The starting design was a 72-residue minibinder that laid two helices against an EfeO-type cupredoxin-like domain-containing protein from Alphaproteobacteria.

Target sequence: MIKTLLTGTALAAGLAVSTAVASPGHGDGIGEPGDAAQVDRTITVEMDEMNFSPETIEVAPGETVRFEVVNVGRAVHEFNIGTSETWNGHLGEMRTMMREAMMTMRSINHDRMMEAGMMHDDANSVLLAPRDTGEVIWTFPEGGEIGFACNVPGHREAGMEGDFRMGHDS

Starting binder: MKEKIKQMYKELDEAYRKIMNSLDELEKLFLSKTVSEEREKEIKDIFSKLEDAAFQAYLKAYIEIYKMKKAA

Folding the sequences together gives this model.
Amino acid sequence: MIKTLLTGTALAAGLAVSTAVASPGHGDGIGEPGDAAQVDRTITVEMDEMNFSPETIEVAPGETVRFEVVNVGRAVHEFNIGTSETWNGHLGEMRTMMREAMMTMRSINHDRMMEAGMMHDDANSVLLAPRDTGEVIWTFPEGGEIGFACNVPGHREAGMEGDFRMGHDS
Amino acid sequence: MKEKIKQMYKELDEAYRKIMNSLDELEKLFLSKTVSEEREKEIKDIFSKLEDAAFQAYLKAYIEIYKMKKAA
């Protein structure tokens, strides 16, 4: 029987499979999660109030970098690879975490985040309490204006962000 | 103006770090003698709230300096 409705339902499932449409690297994306077996180099990124060190990181198109992120400050910080658009879209979640006591400016309640289903497990970011370390492995796209920022409310407004420079023949 | 902005950041960071270090030392003094677990929690809560207030003030001042930097 012709179940074109199943095909239409598969199209709706195709909308639910927006993961295929959301594949990073379609020329305009921020990149994609990196394979640990494919890491080209490792860079240490330190977070403090209200900066990253280094503030500018050169990367090559298609490069896979392991970022070892260290929070040496007294406040919670985030290393989030993205753009102004992705960070603005992320800010609502961060504000919810603070409102619901899943985090404060100086602490993270991991159990409460997990219970709320707001576990910070995006491949492009890590949220760190003071003295904690974390890792982001990221494969960069062929181009685009991509940076990194802390989206803890107030921190990006204080200038806590940095730039990736695509350091190939352009 | 760029030198003035850099000086503002430096002064703010120095003031903040002095405040936080002083709060740490004062807390140690409060806890330097034997206290009950309940009293210890009360003292730690007081200093946690002081540190939160200090950080909030620091962050607001930092944002104001950043606004001045962008306007320059």

Every structure and binding effect described here was computed, and none was measured.

On the binder's first helix, Arg17 paired with target Asp48, while Met20, Asn21 and Asp24 gathered around target Arg74. On the second, Ser48, Glu51 and Asp52 held target Arg106. Beyond them, Phe55, Tyr58, Leu59, Tyr62, Ile63 and Tyr66 covered a surface running from target Met105 past Met50 to the short helix containing Ala158. Each round mutated the parent sequence, meaning the best binder so far.

## Round 1: Gln7 and Glu51

The mutations were Gln7 to Arg, at a position with no lasting target contact, and Glu51 to Lys, at a salt bridge to target Arg106. Under this pair, predicted affinity moved sharply downward, and no reliable binding pose emerged. Reversing the charge beside an arginine may have hurt, though the two mutations were not separated.

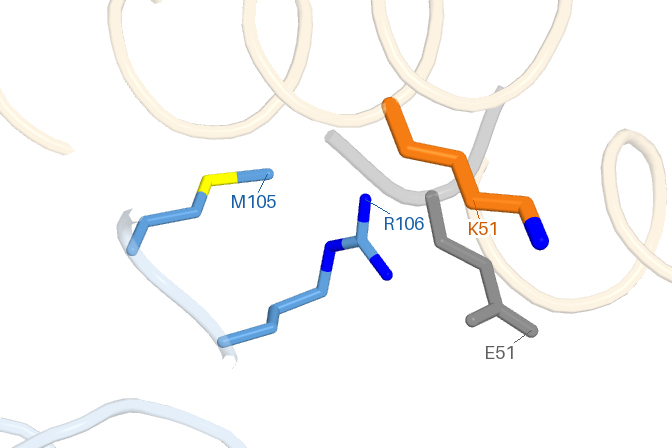
Glu51 to Lys near target Met105 and Arg106, with the old side chain gray, the new one orange and target residues blue. Only one of the repeated predictions is pictured each time, with dashes for its possible hydrogen bonds; some don't hold up in repeat predictions, and the text doesn't count them.

## Round 2: Asp24, Phe55 and Leu59

Asp24 to Tyr replaced a salt-bridge partner of target Arg74, while Phe55 to Arg and Leu59 to Trp replaced side chains resting on target Met50. Once these were in the sequence, expected affinity was far lower, and the binder could not be placed with confidence. The lost acid, a charge on a nonpolar patch and the added bulk were all plausible causes.

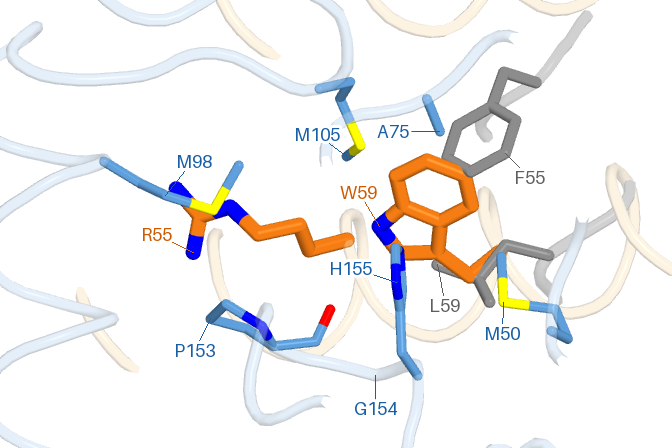
Leu59 to Trp and Phe55 to Arg near target Met50, Met105 and His155.

## Round 3: Met20 and Ile63

Met20 to His altered a contact with target Arg74, and Ile63 to Gln altered contacts with target Glu157 and Ala158. For the modelled complex, this was a strongly affinity-reducing change that left no dependable pose. More polar side chains probably weakened the packing at one or both sites.

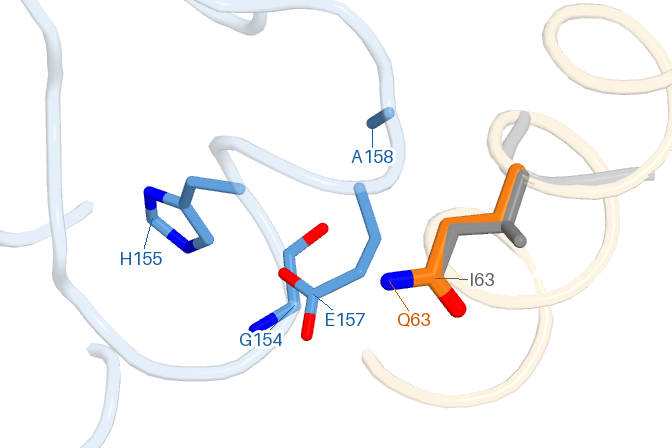
Ile63 to Gln, overlaid on the parent's pose, near target Glu157 and Ala158.

## Round 4: Thr34 and Phe55

Thr34 to Val fell in the binder's loop, off the interface, and Phe55 to Leu replaced a ring lying against target Met50, Ala75 and Met105. Grafting both onto the parent sequence greatly improved its predicted grip, and this variant became the parent.

Leu55 touched target Ala75, Met105 and Arg106. Binder Tyr16 and Arg17 gained hydrogen bonds to target Glu49, and binder Gln56 reached target Met105. The smaller, still hydrophobic leucine may have let both helices seat better, although a contribution from Val34 could not be excluded.

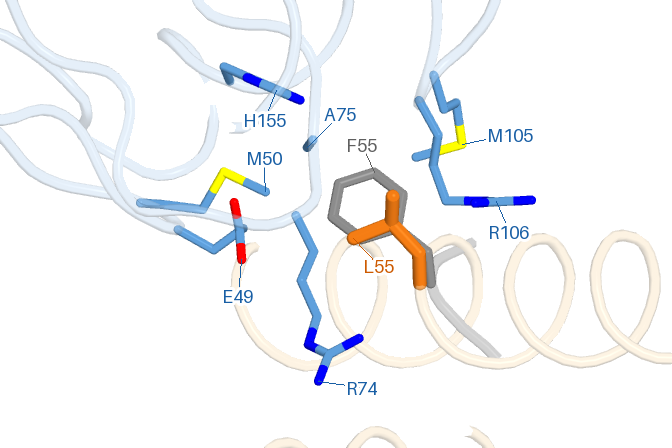
Phe55 to Leu among target Met50, Ala75, Met105 and Arg106.

## Round 5: Glu51 and Ile63

Glu51 to Leu removed an acid paired with target Arg106, and Ile63 to Lys replaced a residue touching target Gly154, Glu157 and Ala158. Under these mutations, computed affinity moved downward. Leu51 only packed against the arginine, Lys63 formed no salt bridge with target Glu157, and Arg17 lost its hydrogen bond to the target backbone. Any of these may have mattered.

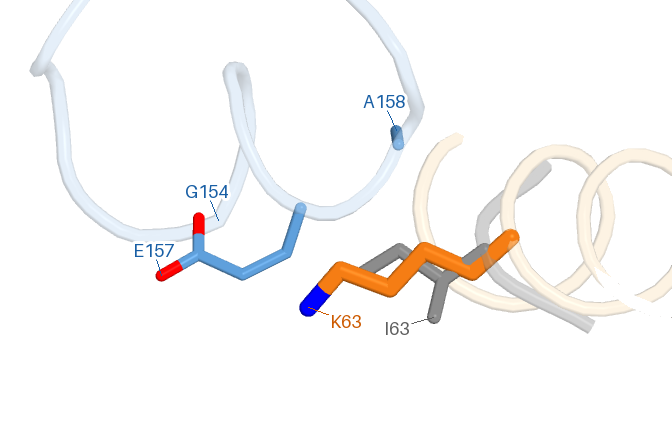
Ile63 to Lys beside target Gly154, Glu157 and Ala158.

## Round 6: Asn21 and Gln56

Asn21 to Trp replaced a hydrogen-bond partner of target Arg74, and Gln56 to Leu changed a contact with target Met105. With both in the sequence, predicted affinity was much lower and the pose uncertain. Leucine ordinarily suits a methionine neighbour, so the bulky tryptophan was a suspect, but it was not tested alone.

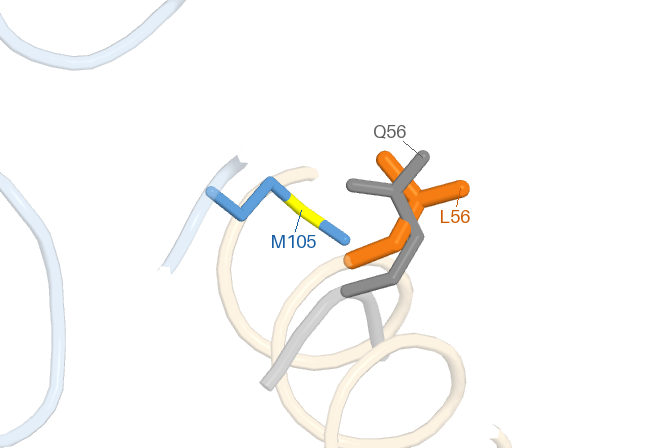
Gln56 to Leu beside target Met105.

## Round 7: Met20 and Gln56

Met20 to Gln and Gln56 to Asp changed residues lying against target Arg74 and Met105, respectively. The variant was predicted to be strongly affinity-reducing, with no trustworthy pose. Both replacements offered less nonpolar surface, which probably made them poorer packing partners.

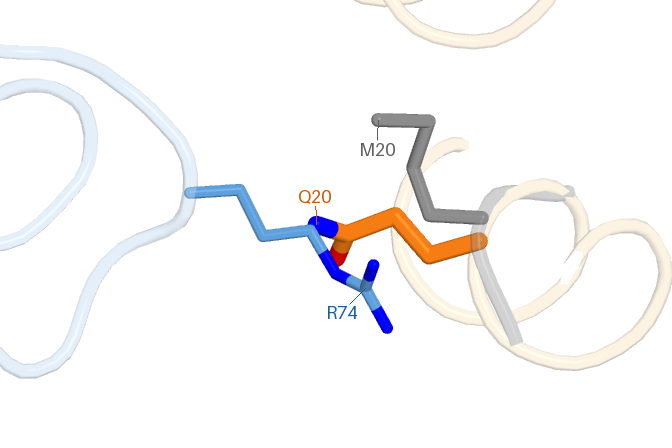
Met20 to Gln, overlaid on the parent's pose, beside target Arg74.

## Round 8: Tyr16, Tyr58 and Leu59

Tyr16 to Asp and Tyr58 to His replaced rings hydrogen-bonded to target Glu49. Leu59 to Tyr enlarged the residue seated on target Met50, Gly154 and His155. Adding these to the parent greatly loosened its modelled grip and left its placement unresolved. Asp16 may have repelled the target's glutamate, and Tyr59 may have crowded its site.

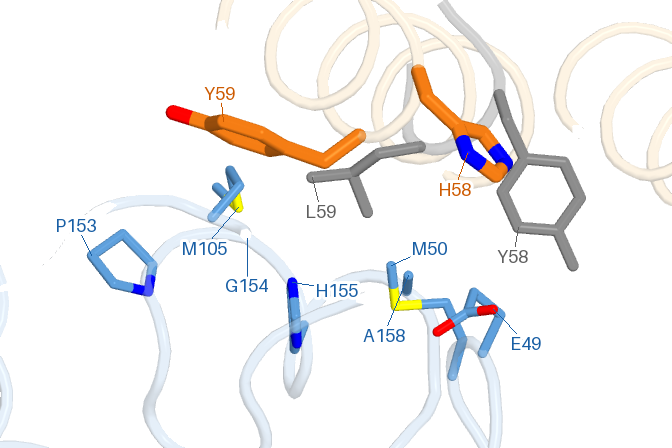
Leu59 to Tyr and Tyr58 to His near target Glu49, Met50 and His155.

## Round 9: Glu51, Leu59 and Tyr66

Glu51 to Asp shortened a partner of target Arg106, Leu59 to Arg changed a contact with target Met50, and Tyr66 to Ser removed a ring covering target Glu157 through Gly159. Under these mutations, expected affinity fell steeply, and no convincing complex emerged. A charge in the leucine's nonpolar seat was one likely cost, and lost aromatic packing another.

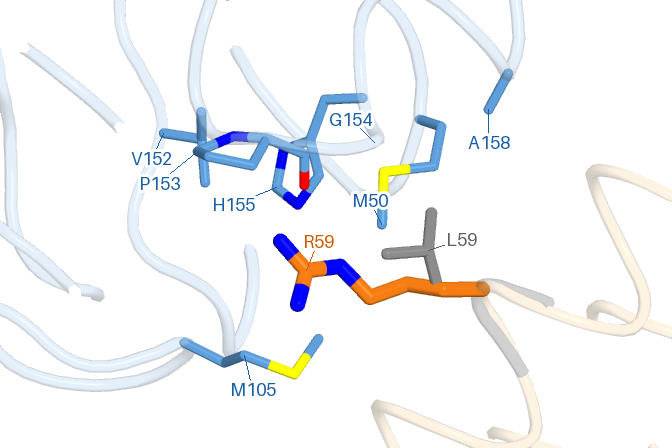
Leu59 to Arg, overlaid on the parent's pose, near target Met50, Gly154 and His155.

## Round 10: Glu51, Tyr62 and Glu64

Glu51 to Lys, at the bridge to target Arg106, came with Tyr62 to His, against target Met50 and Ala158, and Glu64 to Leu, off the interface. Once they were in the sequence, predicted affinity was essentially unchanged, and the parent was kept.

Lys51 still lay against the arginine. His62 kept the tyrosine's contacts and hydrogen-bonded to the backbone of target Ala158, while Arg17 lost a salt bridge to target Glu49. Gains and losses may have cancelled.

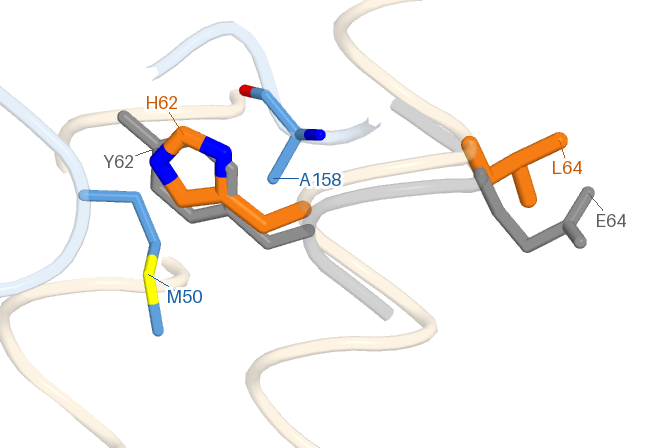
Tyr62 to His and Glu64 to Leu, with target Met50 and Ala158.

## Round 11: Arg17, Ser48 and Leu59

Arg17 to Lys altered salt bridges to target Asp48 and Glu49, Ser48 to Glu altered hydrogen bonds to target Arg106, and Leu59 to Phe put a ring over target Met50. In the computed complex, this was a strongly affinity-reducing change.

Lys17 and Glu48 only grazed the target. Phe59 kept the leucine's contacts and added target Met105, but binder Asn21 and Ile63 lost contacts. The weakened polar anchors, or a ring propping the helix away, could explain the drop.

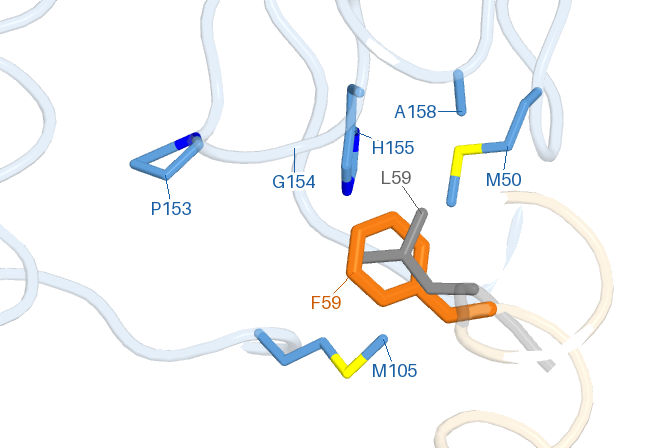
Leu59 to Phe among target Met50, Met105, Gly154 and His155.

## Round 12: Glu51 and Ala54

Glu51 to Lys again replaced a partner of target Arg106, now with Ala54 to Val, at a position without a steady contact. Grafting these onto the parent loosened its predicted grip severely. Lys51 stayed against the arginine, but the pose shifted, and Tyr16 and Arg17 lost polar bonds to target Asp48 and Glu49. Since Lys51 had been tolerated in round 10, the branched valine may have disturbed the binder's own helices.

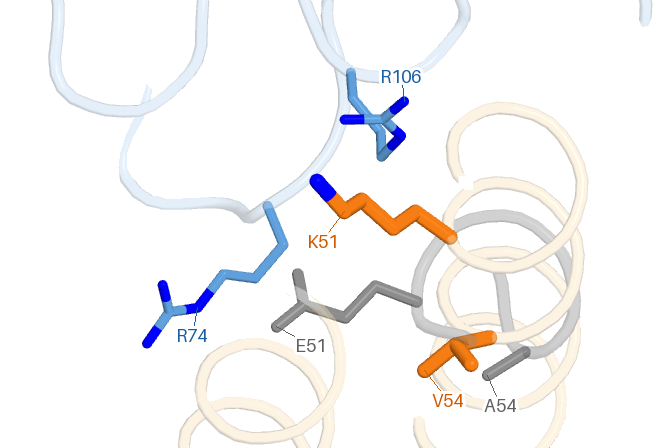
Glu51 to Lys and Ala54 to Val, with target Arg74 and Arg106.

## Round 13: Ser48 and Gln56

Ser48 to Ala removed a hydroxyl bonded to target Arg106, and Gln56 to Asn shortened a side chain touching target Met105. Under this pair, modelled affinity moved far downward, with no reliable pose. One or both contacts may have depended on exact side-chain reach and chemistry.

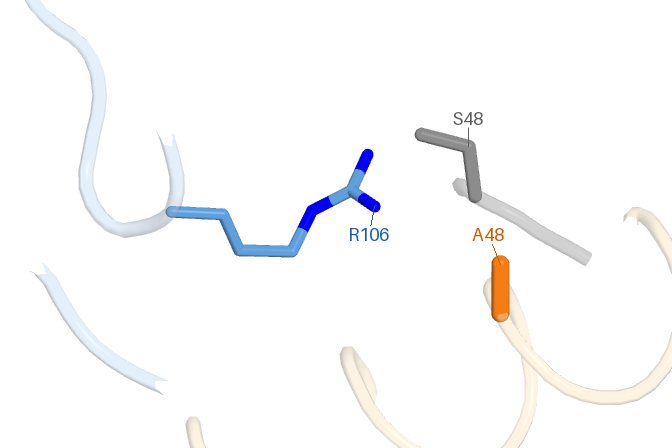
Ser48 to Ala beside target Arg106.

## Round 14: Tyr58, Tyr62 and Ile65

Tyr58 to Asn replaced a ring that touched target Glu49 and Met50 and bonded to the former's backbone. Tyr62 to His changed contacts with target Met50 and Ala158, and Ile65 to Leu lay off the interface. Once all three were in, expected affinity was higher, and the variant became the parent.

Asn58 only brushed target Glu49, His62 rested on target Met50, and Asp52 gained contact with target Met105. Arg17 lost its bonds to target Glu49, and Ile63 its contact with target Gly154. These contacts did not readily explain the improvement.

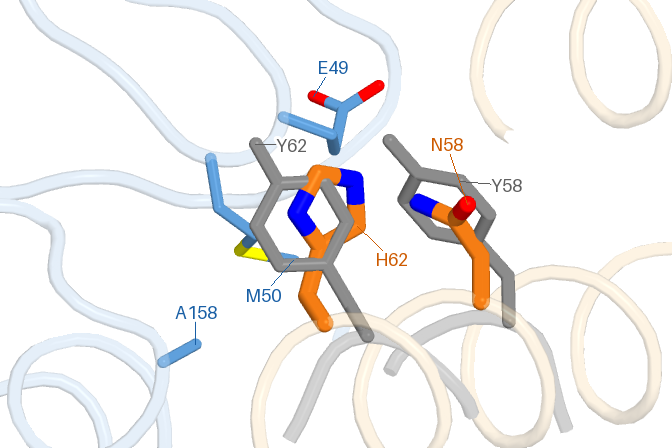
Tyr62 to His and Tyr58 to Asn near target Glu49, Met50 and Ala158.

## Round 15: Arg17 and Asn58

Arg17 to Lys changed the partner of target Asp48, and Asn58 to Tyr restored a ring where asparagine had scarcely met target Glu49. The change was predicted to be affinity-reducing. Tyr58 regained its backbone hydrogen bond and His62 engaged target Ala158, but Lys17 held no lasting contact. Lysine probably could not match arginine's reach, though the restored tyrosine may also have cost something.

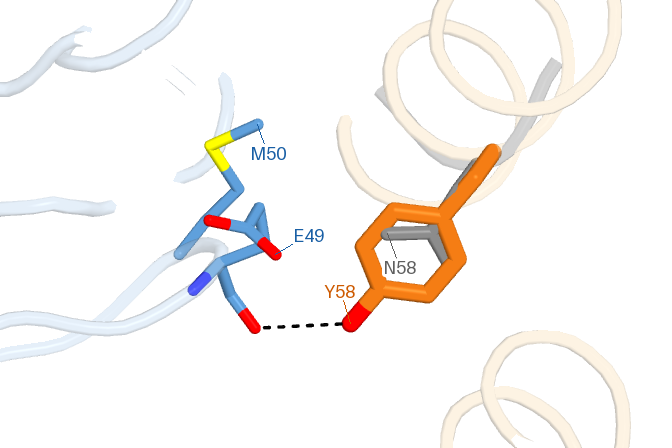
Asn58 to Tyr beside target Glu49 and Met50.

## Round 16: Glu37 and Glu51

Glu37 to Gly lay outside the interface, while Glu51 to Lys replaced an acid now bridging target Arg74 and Arg106. Grafting them onto the parent left its computed grip about the same, and they were not carried forward. Lys51 still packed against target Arg106, suggesting that these salt bridges were dispensable in this parent.

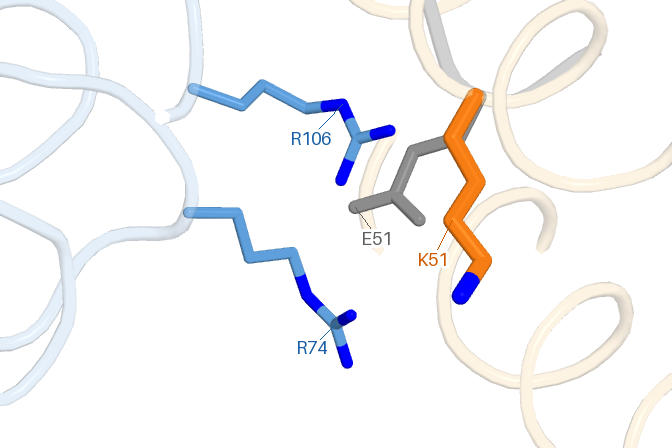
Glu51 to Lys near target Arg74 and Arg106.

## Round 17: Asn21, Glu51 and Asn58

Asn21 to Asp and Asn58 to Tyr changed residues in faint contact with target Arg74 and Glu49, respectively, and Glu51 to Lys replaced the acid between the target's two arginines. Under these mutations, predicted affinity moved downward.

Asp21 formed a salt bridge with target Arg74, and Tyr58 and His62 bonded to the target backbone, but Lys51 brought its charge close to target Arg106. That repulsion may have contributed, as may Tyr58, which was shared with round 15.

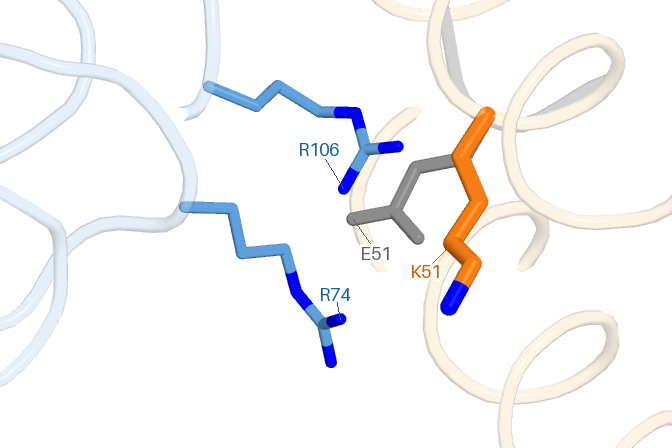
Glu51 to Lys beside target Arg74 and Arg106.

## The best design and what the target wants

The round 14 variant was best overall, with predicted binding far better than the start. It carried Thr34 to Val, Phe55 to Leu, Tyr58 to Asn, Tyr62 to His and Ile65 to Leu.

Final binder: MKEKIKQMYKELDEAYRKIMNSLDELEKLFLSKVVSEEREKEIKDIFSKLEDAALQANLKAHIELYKMKKAA

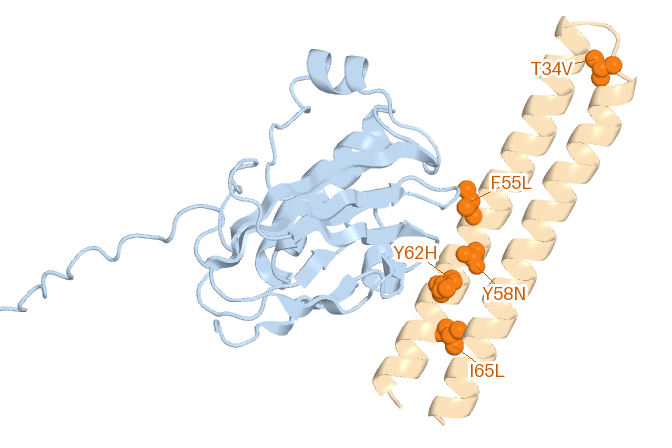
The final complex, with the target pale blue, the binder pale orange and side chains that differ from the start as orange spheres.

The predictions favored moderately sized hydrophobic side chains at the centre: Leu55, Leu59 against target Met50, Gly154 and His155, and Ile63 against target Glu157 and Ala158. Around them, binder His62, Tyr66, Gln56 and Met20 covered target Met50, Ala158, Met105 and Arg74, respectively. The favored polar rim paired Arg17 with target Asp48, Tyr16 with target Glu49, Asp24 with target Arg74, and Ser48 and Asp52 with target Arg106. Binder position 51 tolerated lysine in some combinations, and position 58 did not need a ring.

The predictions disfavored variants with aromatic or charged residues at binder position 59, polar replacements at 20 or 63, lysine at 17, valine at 54, or substitutions at 48 and 56. All of these came with other mutations, so the individual causes remain inferences. Extra hydrogen bonds and salt bridges were not, by themselves, a dependable sign of better predicted binding.